# Design review: a nanobody against a bacterial toxin

The target was a bacterial toxin with this sequence: MNRFRLSPEAVQDITAIWTYIAQDNVSMARRVRLELLAVCRRLSQNPGIGHRREDLTDKPVRFFPVYSYLIIYNPDTEPLEIVRVLHGSQNIPRLLE

The starting binder was a nanobody (VHH): QVQLVESGGGMVQPGGSLRLSCAASGFTFSENNMSWVRRAPGKGPEWVSTIKADGGRTSYADSVKGRFTISRDNAKNTLYLQMNSLKPEDTALYYCARVPKLSPGGLDYHWGQGTQVTVSS

The site centred on a helical stretch of the target, from Val11 to Val26. Binder framework residues Val37, Pro45, Glu46, Trp47 and Trp111 lay along it, while the CDR loops added packing and polar contacts. Numbering is sequential along each chain, and residues belong to the binder unless assigned to the target. All structures and effects on binding were computed predictions, not measurements.

Each mutant was compared with its parent, the best design up to that point.

## Ser103Thr

The model predicted improved binding for Ser103Thr, which became the parent. Both side chains only grazed target Gln90 from CDR3. Nearby, Pro104 gained a backbone hydrogen bond with target Asn91 and Leu107 settled against target Ala16, while Val99 left target Tyr20. The benefit may therefore have come from a shift in the loop.

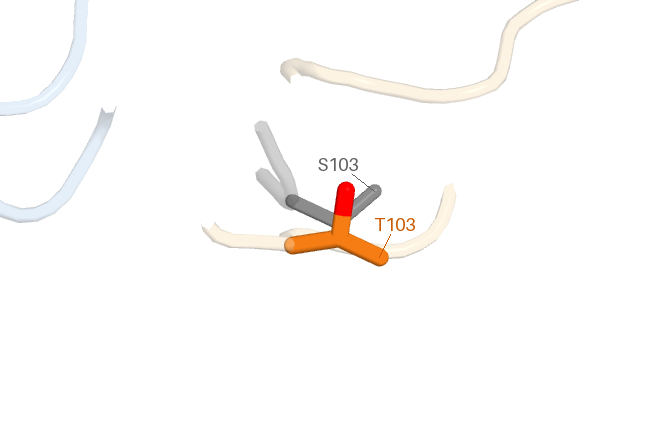
Ser103Thr, with the old side chain gray and the new one orange; target residues, blue in other close-ups, are too distant to appear. In every panel, a dashed line is a polar contact in that particular model; the text counts only contacts that most of the models share.

## Asn33Asp

With Asn33Asp, predicted affinity fell sharply. Asn33 in CDR1 had hydrogen-bonded to target Gln23, and the mutant could not be placed reliably. Aspartate adds a charge and lacks the amide donor, which may have broken that pairing.

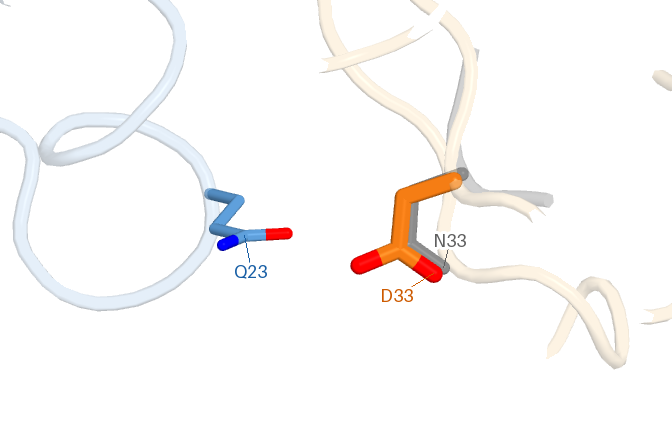
Asn33Asp beside target Gln23.

## Asn33Thr/Thr50Leu/Leu102His

Taken together, Asn33Thr/Thr50Leu/Leu102His appeared to strongly disfavor modelled binding. Asn33 and CDR2 residue Thr50 had both met target Gln23, while Leu102 in CDR3 had rested against target Tyr20, His87 and Gln90. No dependable complex emerged, and the polar and hydrophobic changes could not be judged separately.

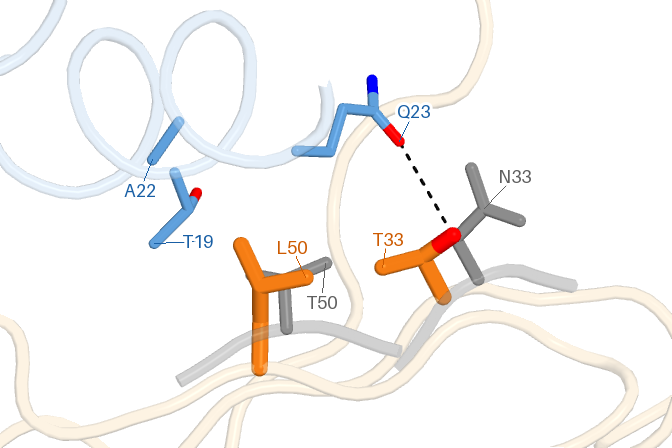
Thr50Leu and Asn33Thr with target Thr19, Ala22 and Gln23.

## Thr58Lys/Val99Ala/Pro100Thr

Thr58Lys/Val99Ala/Pro100Thr sent predicted binding far below the parent's. Thr58 had made no stable contact, but Val99 and Pro100 together had covered target Ala16, Thr19, Tyr20 and Gln23. Trimming valine and removing the rigid proline may have loosened CDR3, though the mutant's placement was uncertain.

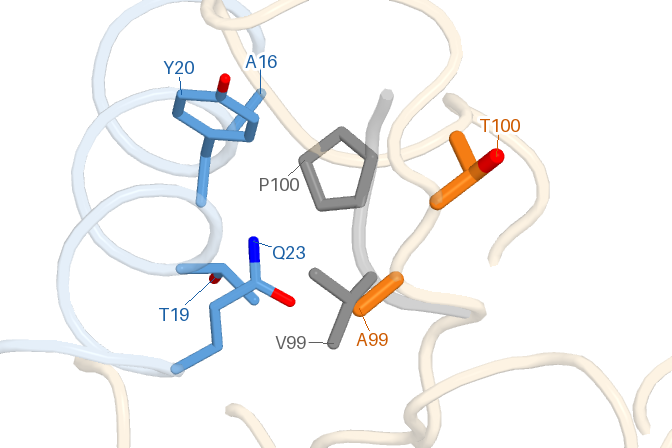
Pro100Thr and Val99Ala, overlaid on the parent's pose, with target Ala16, Thr19, Tyr20 and Gln23.

## Thr103Tyr/Gly105Trp/Tyr109Thr

The modelled interaction of the Thr103Tyr/Gly105Trp/Tyr109Thr mutant lost much of its strength. Tyr109 had covered target Thr15 and Ala16 and hydrogen-bonded to target Thr19, whereas the other two residues were peripheral. Either losing that ring or crowding the loop could explain why no clear binding mode emerged.

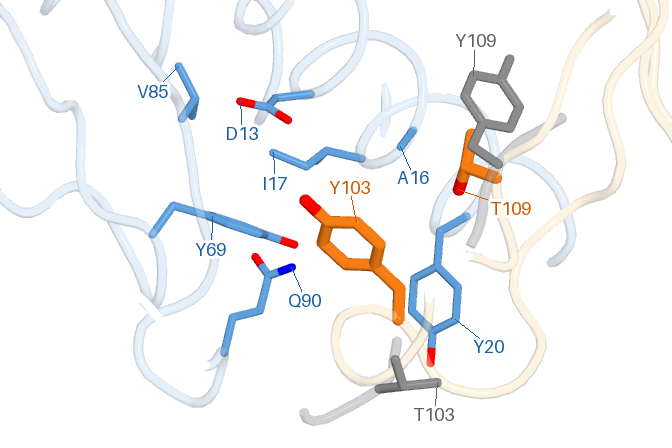
Tyr109Thr and Thr103Tyr among target residues including Ala16, Tyr20 and Gln90.

## Thr103Asn/Gly105Asn/Tyr109Glu

For Thr103Asn/Gly105Asn/Tyr109Glu, the model indicated severely impaired binding. The same CDR3 positions now carried polar side chains, and the complex was again unresolved. Glutamate seemed a poor cover for the methyl groups of target Thr15 and Ala16, although replacing the flexible Gly105 may also have mattered.

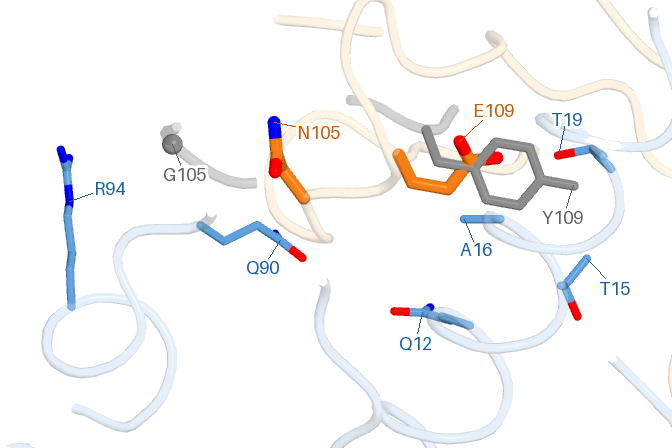
Tyr109Glu and Gly105Asn near target Gln12, Thr15, Ala16, Thr19, Gln90 and Arg94.

## Lys52Glu/Arg57Leu/Gly105Ala

The binder was modified through Lys52Glu/Arg57Leu/Gly105Ala, and its computed affinity dropped steeply. Lys52 in CDR2 had formed a salt bridge with target Asp24, while Arg57 and Gly105 had only brushed the target. Charge repulsion was a plausible cause, but it was not isolated and the mutant had no trustworthy pose.

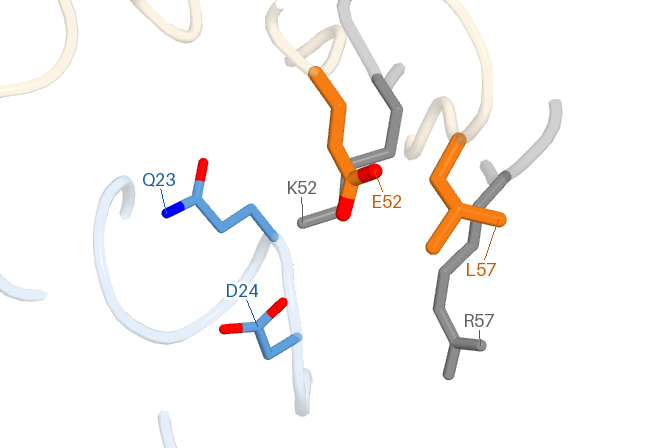
Lys52Glu and Arg57Leu with target Gln23 and Asp24.

## Arg57Asp/Thr103Ser/Tyr109Phe

As a set, Arg57Asp/Thr103Ser/Tyr109Phe appeared to favor predicted binding, and all three mutations were carried forward. Position 57 lost its faint contact with target Asp24, and the restored Ser103 still grazed target Gln90. Phe109 gave up the hydrogen bond to target Thr19 but lay against target Gln12, Thr15, Ala16 and Thr19, with a backbone hydrogen bond to that glutamine. A plain ring may have suited this methyl-rich surface, though this mutant alone could not assign credit.

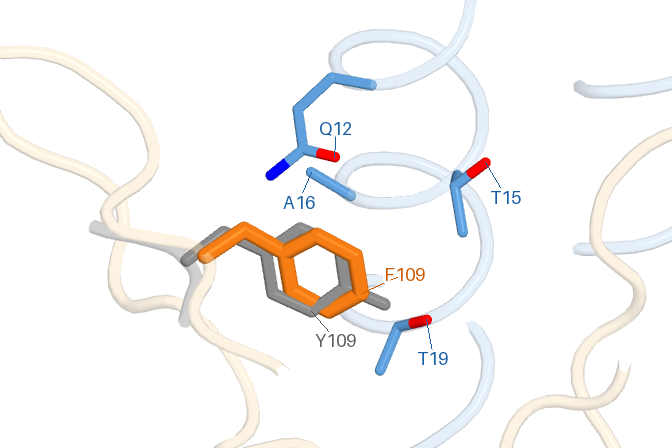
Tyr109Phe with target Gln12, Thr15, Ala16 and Thr19.

## Ser59Phe

Ser59Phe brought predicted binding down from the parent's level. The CDR2 serine had skimmed target Ala22 and Val26, whereas phenylalanine pressed against target Gln23 and Val26. The added packing did not explain the loss.

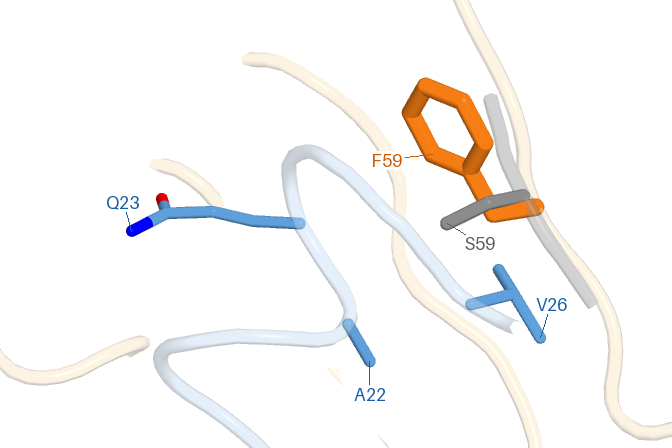
Ser59Phe beside target Ala22, Gln23 and Val26.

## Ser103Gln

The Ser103Gln mutant kept roughly the parent's modelled binding strength and was not adopted. Glutamine touched target Gln90 as lightly as serine had, so the longer side chain apparently found no useful partner.

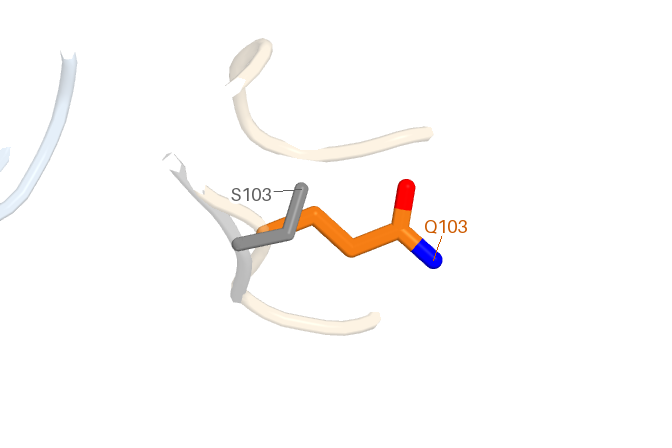
Ser103Gln, with no target residue near enough to draw.

## Leu107Met

The model returned improved binding for Leu107Met, making it the new parent. Both CDR3 side chains nestled against target Ala16, Ile17 and Tyr20. With the partners unchanged, one possible explanation was that flexible, unbranched methionine fitted this hydrophobic patch more closely.

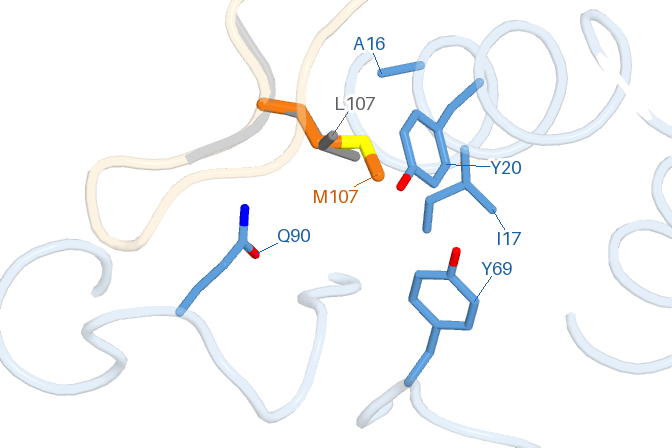
Leu107Met with target Ala16, Ile17, Tyr20, Tyr69 and Gln90.

## Pro100Val/Pro104Tyr/Met107Trp

With Pro100Val/Pro104Tyr/Met107Trp, expected affinity fell. Trp107 kept methionine's partners, but Val100 lost proline's hold on the helix, and the backbone hydrogen bond at position 104 moved from target Asn91 to target Ser89. Leu102 left target Tyr20 and His87, and Val99 left target Gln23. Gains elsewhere, including a salt bridge from Asp62 to target Arg30, apparently did not offset the disturbed CDR3 packing.

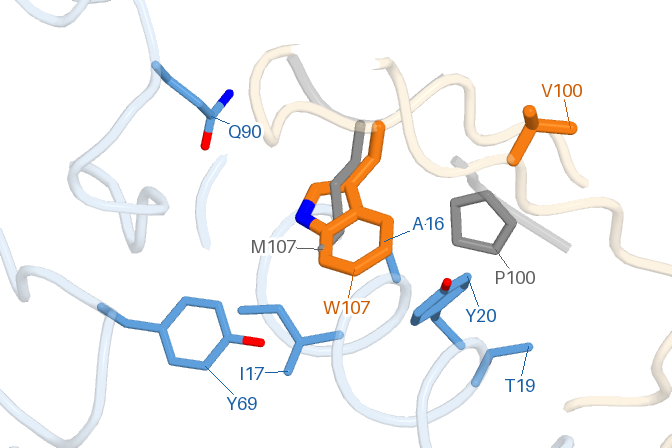
Met107Trp and Pro100Val among target residues including Ala16, Ile17, Thr19 and Tyr20.

## Phe109Tyr

Taken on its own, Phe109Tyr appeared to heavily disfavor computed binding. The ring still covered target Thr15, Ala16 and Thr19, the hydrogen bond to target Thr19 returned, and Trp111 reached target Gln12. These contacts did not explain the drop, though burying the hydroxyl may have cost more than its bond repaid. The reversal pointed to Phe109 as the likely source of the earlier triple mutant's gain.

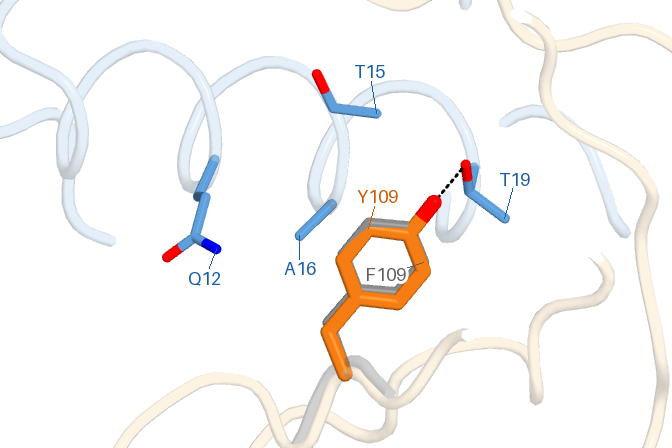
Phe109Tyr facing target Gln12, Thr15, Ala16 and Thr19.

## Val99Lys/Pro104Glu/Gly106Tyr

Val99Lys/Pro104Glu/Gly106Tyr left predicted binding far below the parent's. Val99 had sat against target Thr19 and Gln23, Pro104 had bonded to target Asn91, and Gly106 had skirted target Gln90 and Leu95. No reliable pose remained, so a buried charge at 99 and bulk at 106 were only candidate causes.

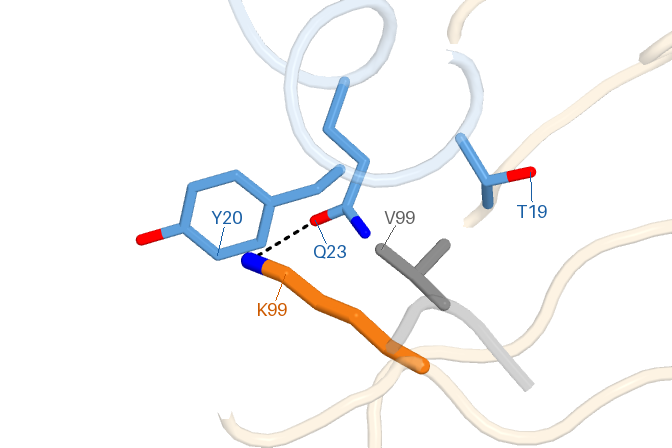
Val99Lys with target Thr19, Tyr20 and Gln23.

## Asp57Arg

The Asp57Arg mutant's modelled interaction was about as strong as the parent's, and Asp57 stayed. Arginine formed a salt bridge with target Asp24 where aspartate had made no lasting contact. That bridge may have added little because Lys52 already engaged the same carboxylate.

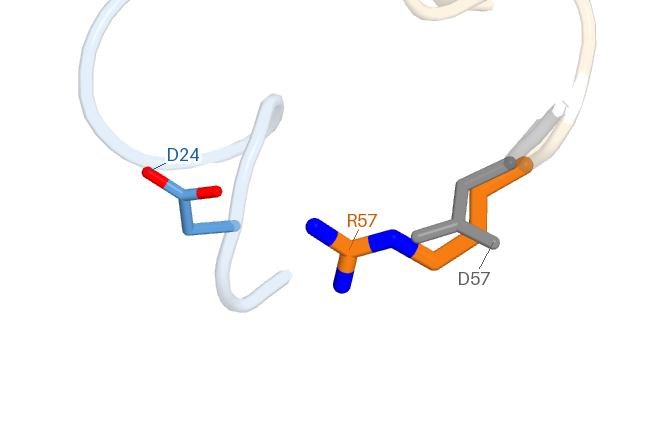
Asp57Arg beside target Asp24.

## Gly106Ser

The prediction for Gly106Ser was impaired binding. Serine lost glycine's light contacts with target Gln90 and Leu95, although Phe109 gained a backbone hydrogen bond to target Gln12. The loop may have needed a conformation that glycine adopts more easily.

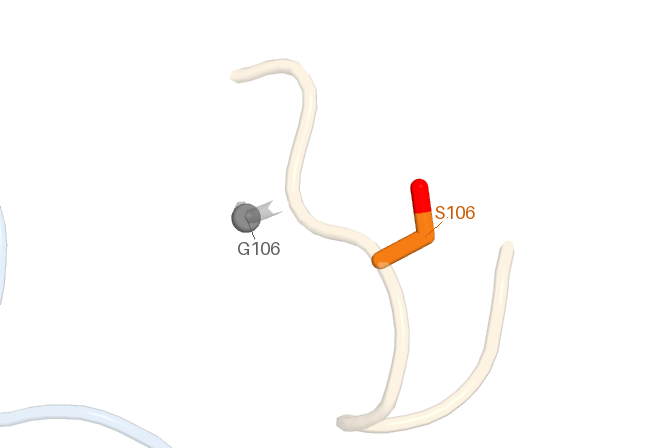
Gly106Ser, with the parent overlaid on the new pose and no target residue close enough to show.

## Pro104Leu

The binder was modified through Pro104Leu, and its predicted affinity held steady, so proline was retained. The hydrogen bond with target Asn91 survived, presumably because it joined the two backbones.

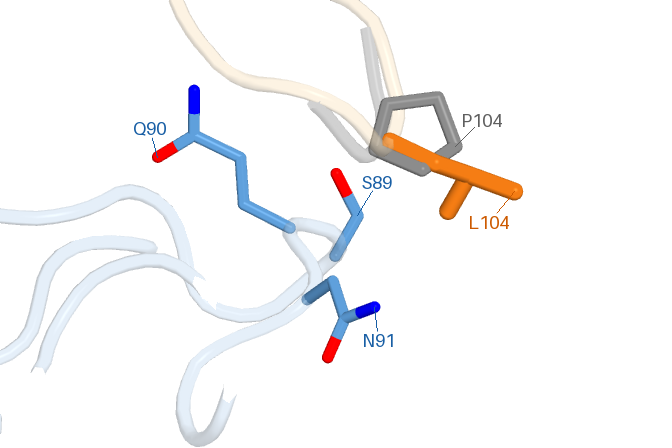
Pro104Leu near target Ser89, Gln90 and Asn91.

## Phe109Asn

By itself, Phe109Asn appeared to greatly disfavor modelled binding. A small polar amide replaced the ring over target Thr15, Ala16 and Thr19, and the binder could no longer be positioned with confidence. Together with the tyrosine result, this suggested a preference for a large, wholly nonpolar side chain.

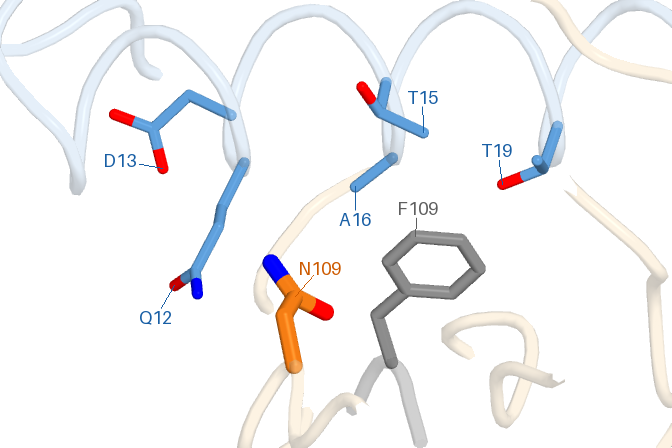
Phe109Asn with target Gln12, Asp13, Thr15, Ala16 and Thr19.

## Pro104Lys

Pro104Lys left predicted binding level with the parent's and was not carried forward. Lysine, like leucine, preserved the backbone bond with target Asn91, suggesting that the side chain mattered little while that bond held.

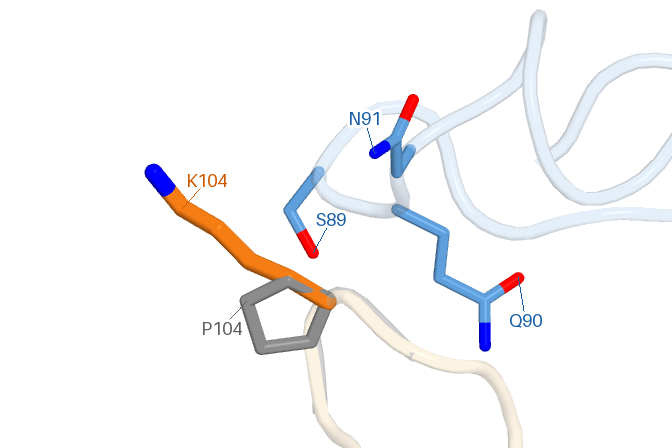
Pro104Lys near target Ser89, Gln90 and Asn91.

## The resulting design and the target's preferences

The best design was the Leu107Met mutant, which carried Arg57Asp/Leu107Met/Tyr109Phe relative to the start and was predicted to bind far better, with a confidently modelled interface.

Its sequence was: QVQLVESGGGMVQPGGSLRLSCAASGFTFSENNMSWVRRAPGKGPEWVSTIKADGGDTSYADSVKGRFTISRDNAKNTLYLQMNSLKPEDTALYYCARVPKLSPGGMDFHWGQGTQVTVSS

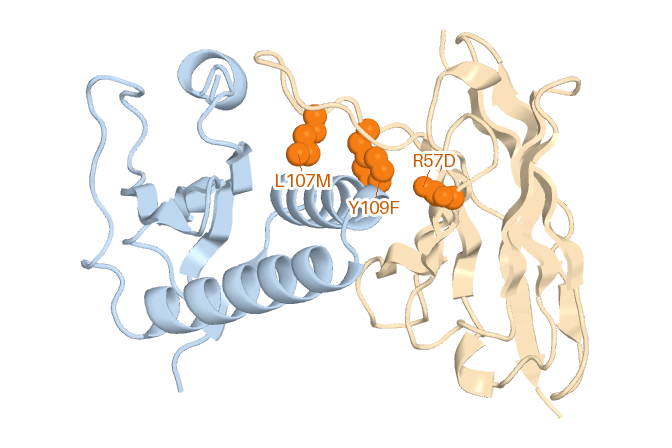
The final complex, with the target pale blue, the binder pale orange and side chains that differ from the start as orange spheres.

The predictions favored nonpolar CDR3 side chains along the target helix. The clearest cases were phenylalanine at 109, over target Thr15, Ala16 and Thr19, and methionine at 107, against target Ala16, Ile17 and Tyr20. Val99, Pro100 and Leu102 extended this surface, though they were changed only in combinations. Framework residues Pro45, Glu46, Trp47 and Trp111 supplied further packing and were never varied.

The favored designs also kept Asn33 bonded to target Gln23 with Thr50 alongside, Lys52 paired with target Asp24, and the backbone at 104 joined to target Asn91. Glycine was preferred to serine at 106, while positions 57, 103 and 104 tolerated some substitution.

The predictions argued against polar groups at 109, even tyrosine's hydroxyl, and against aspartate at 33, phenylalanine at 59 and, less certainly, charge reversal at 52. An extra hydrogen bond, salt bridge or packing contact did not by itself mean stronger predicted binding.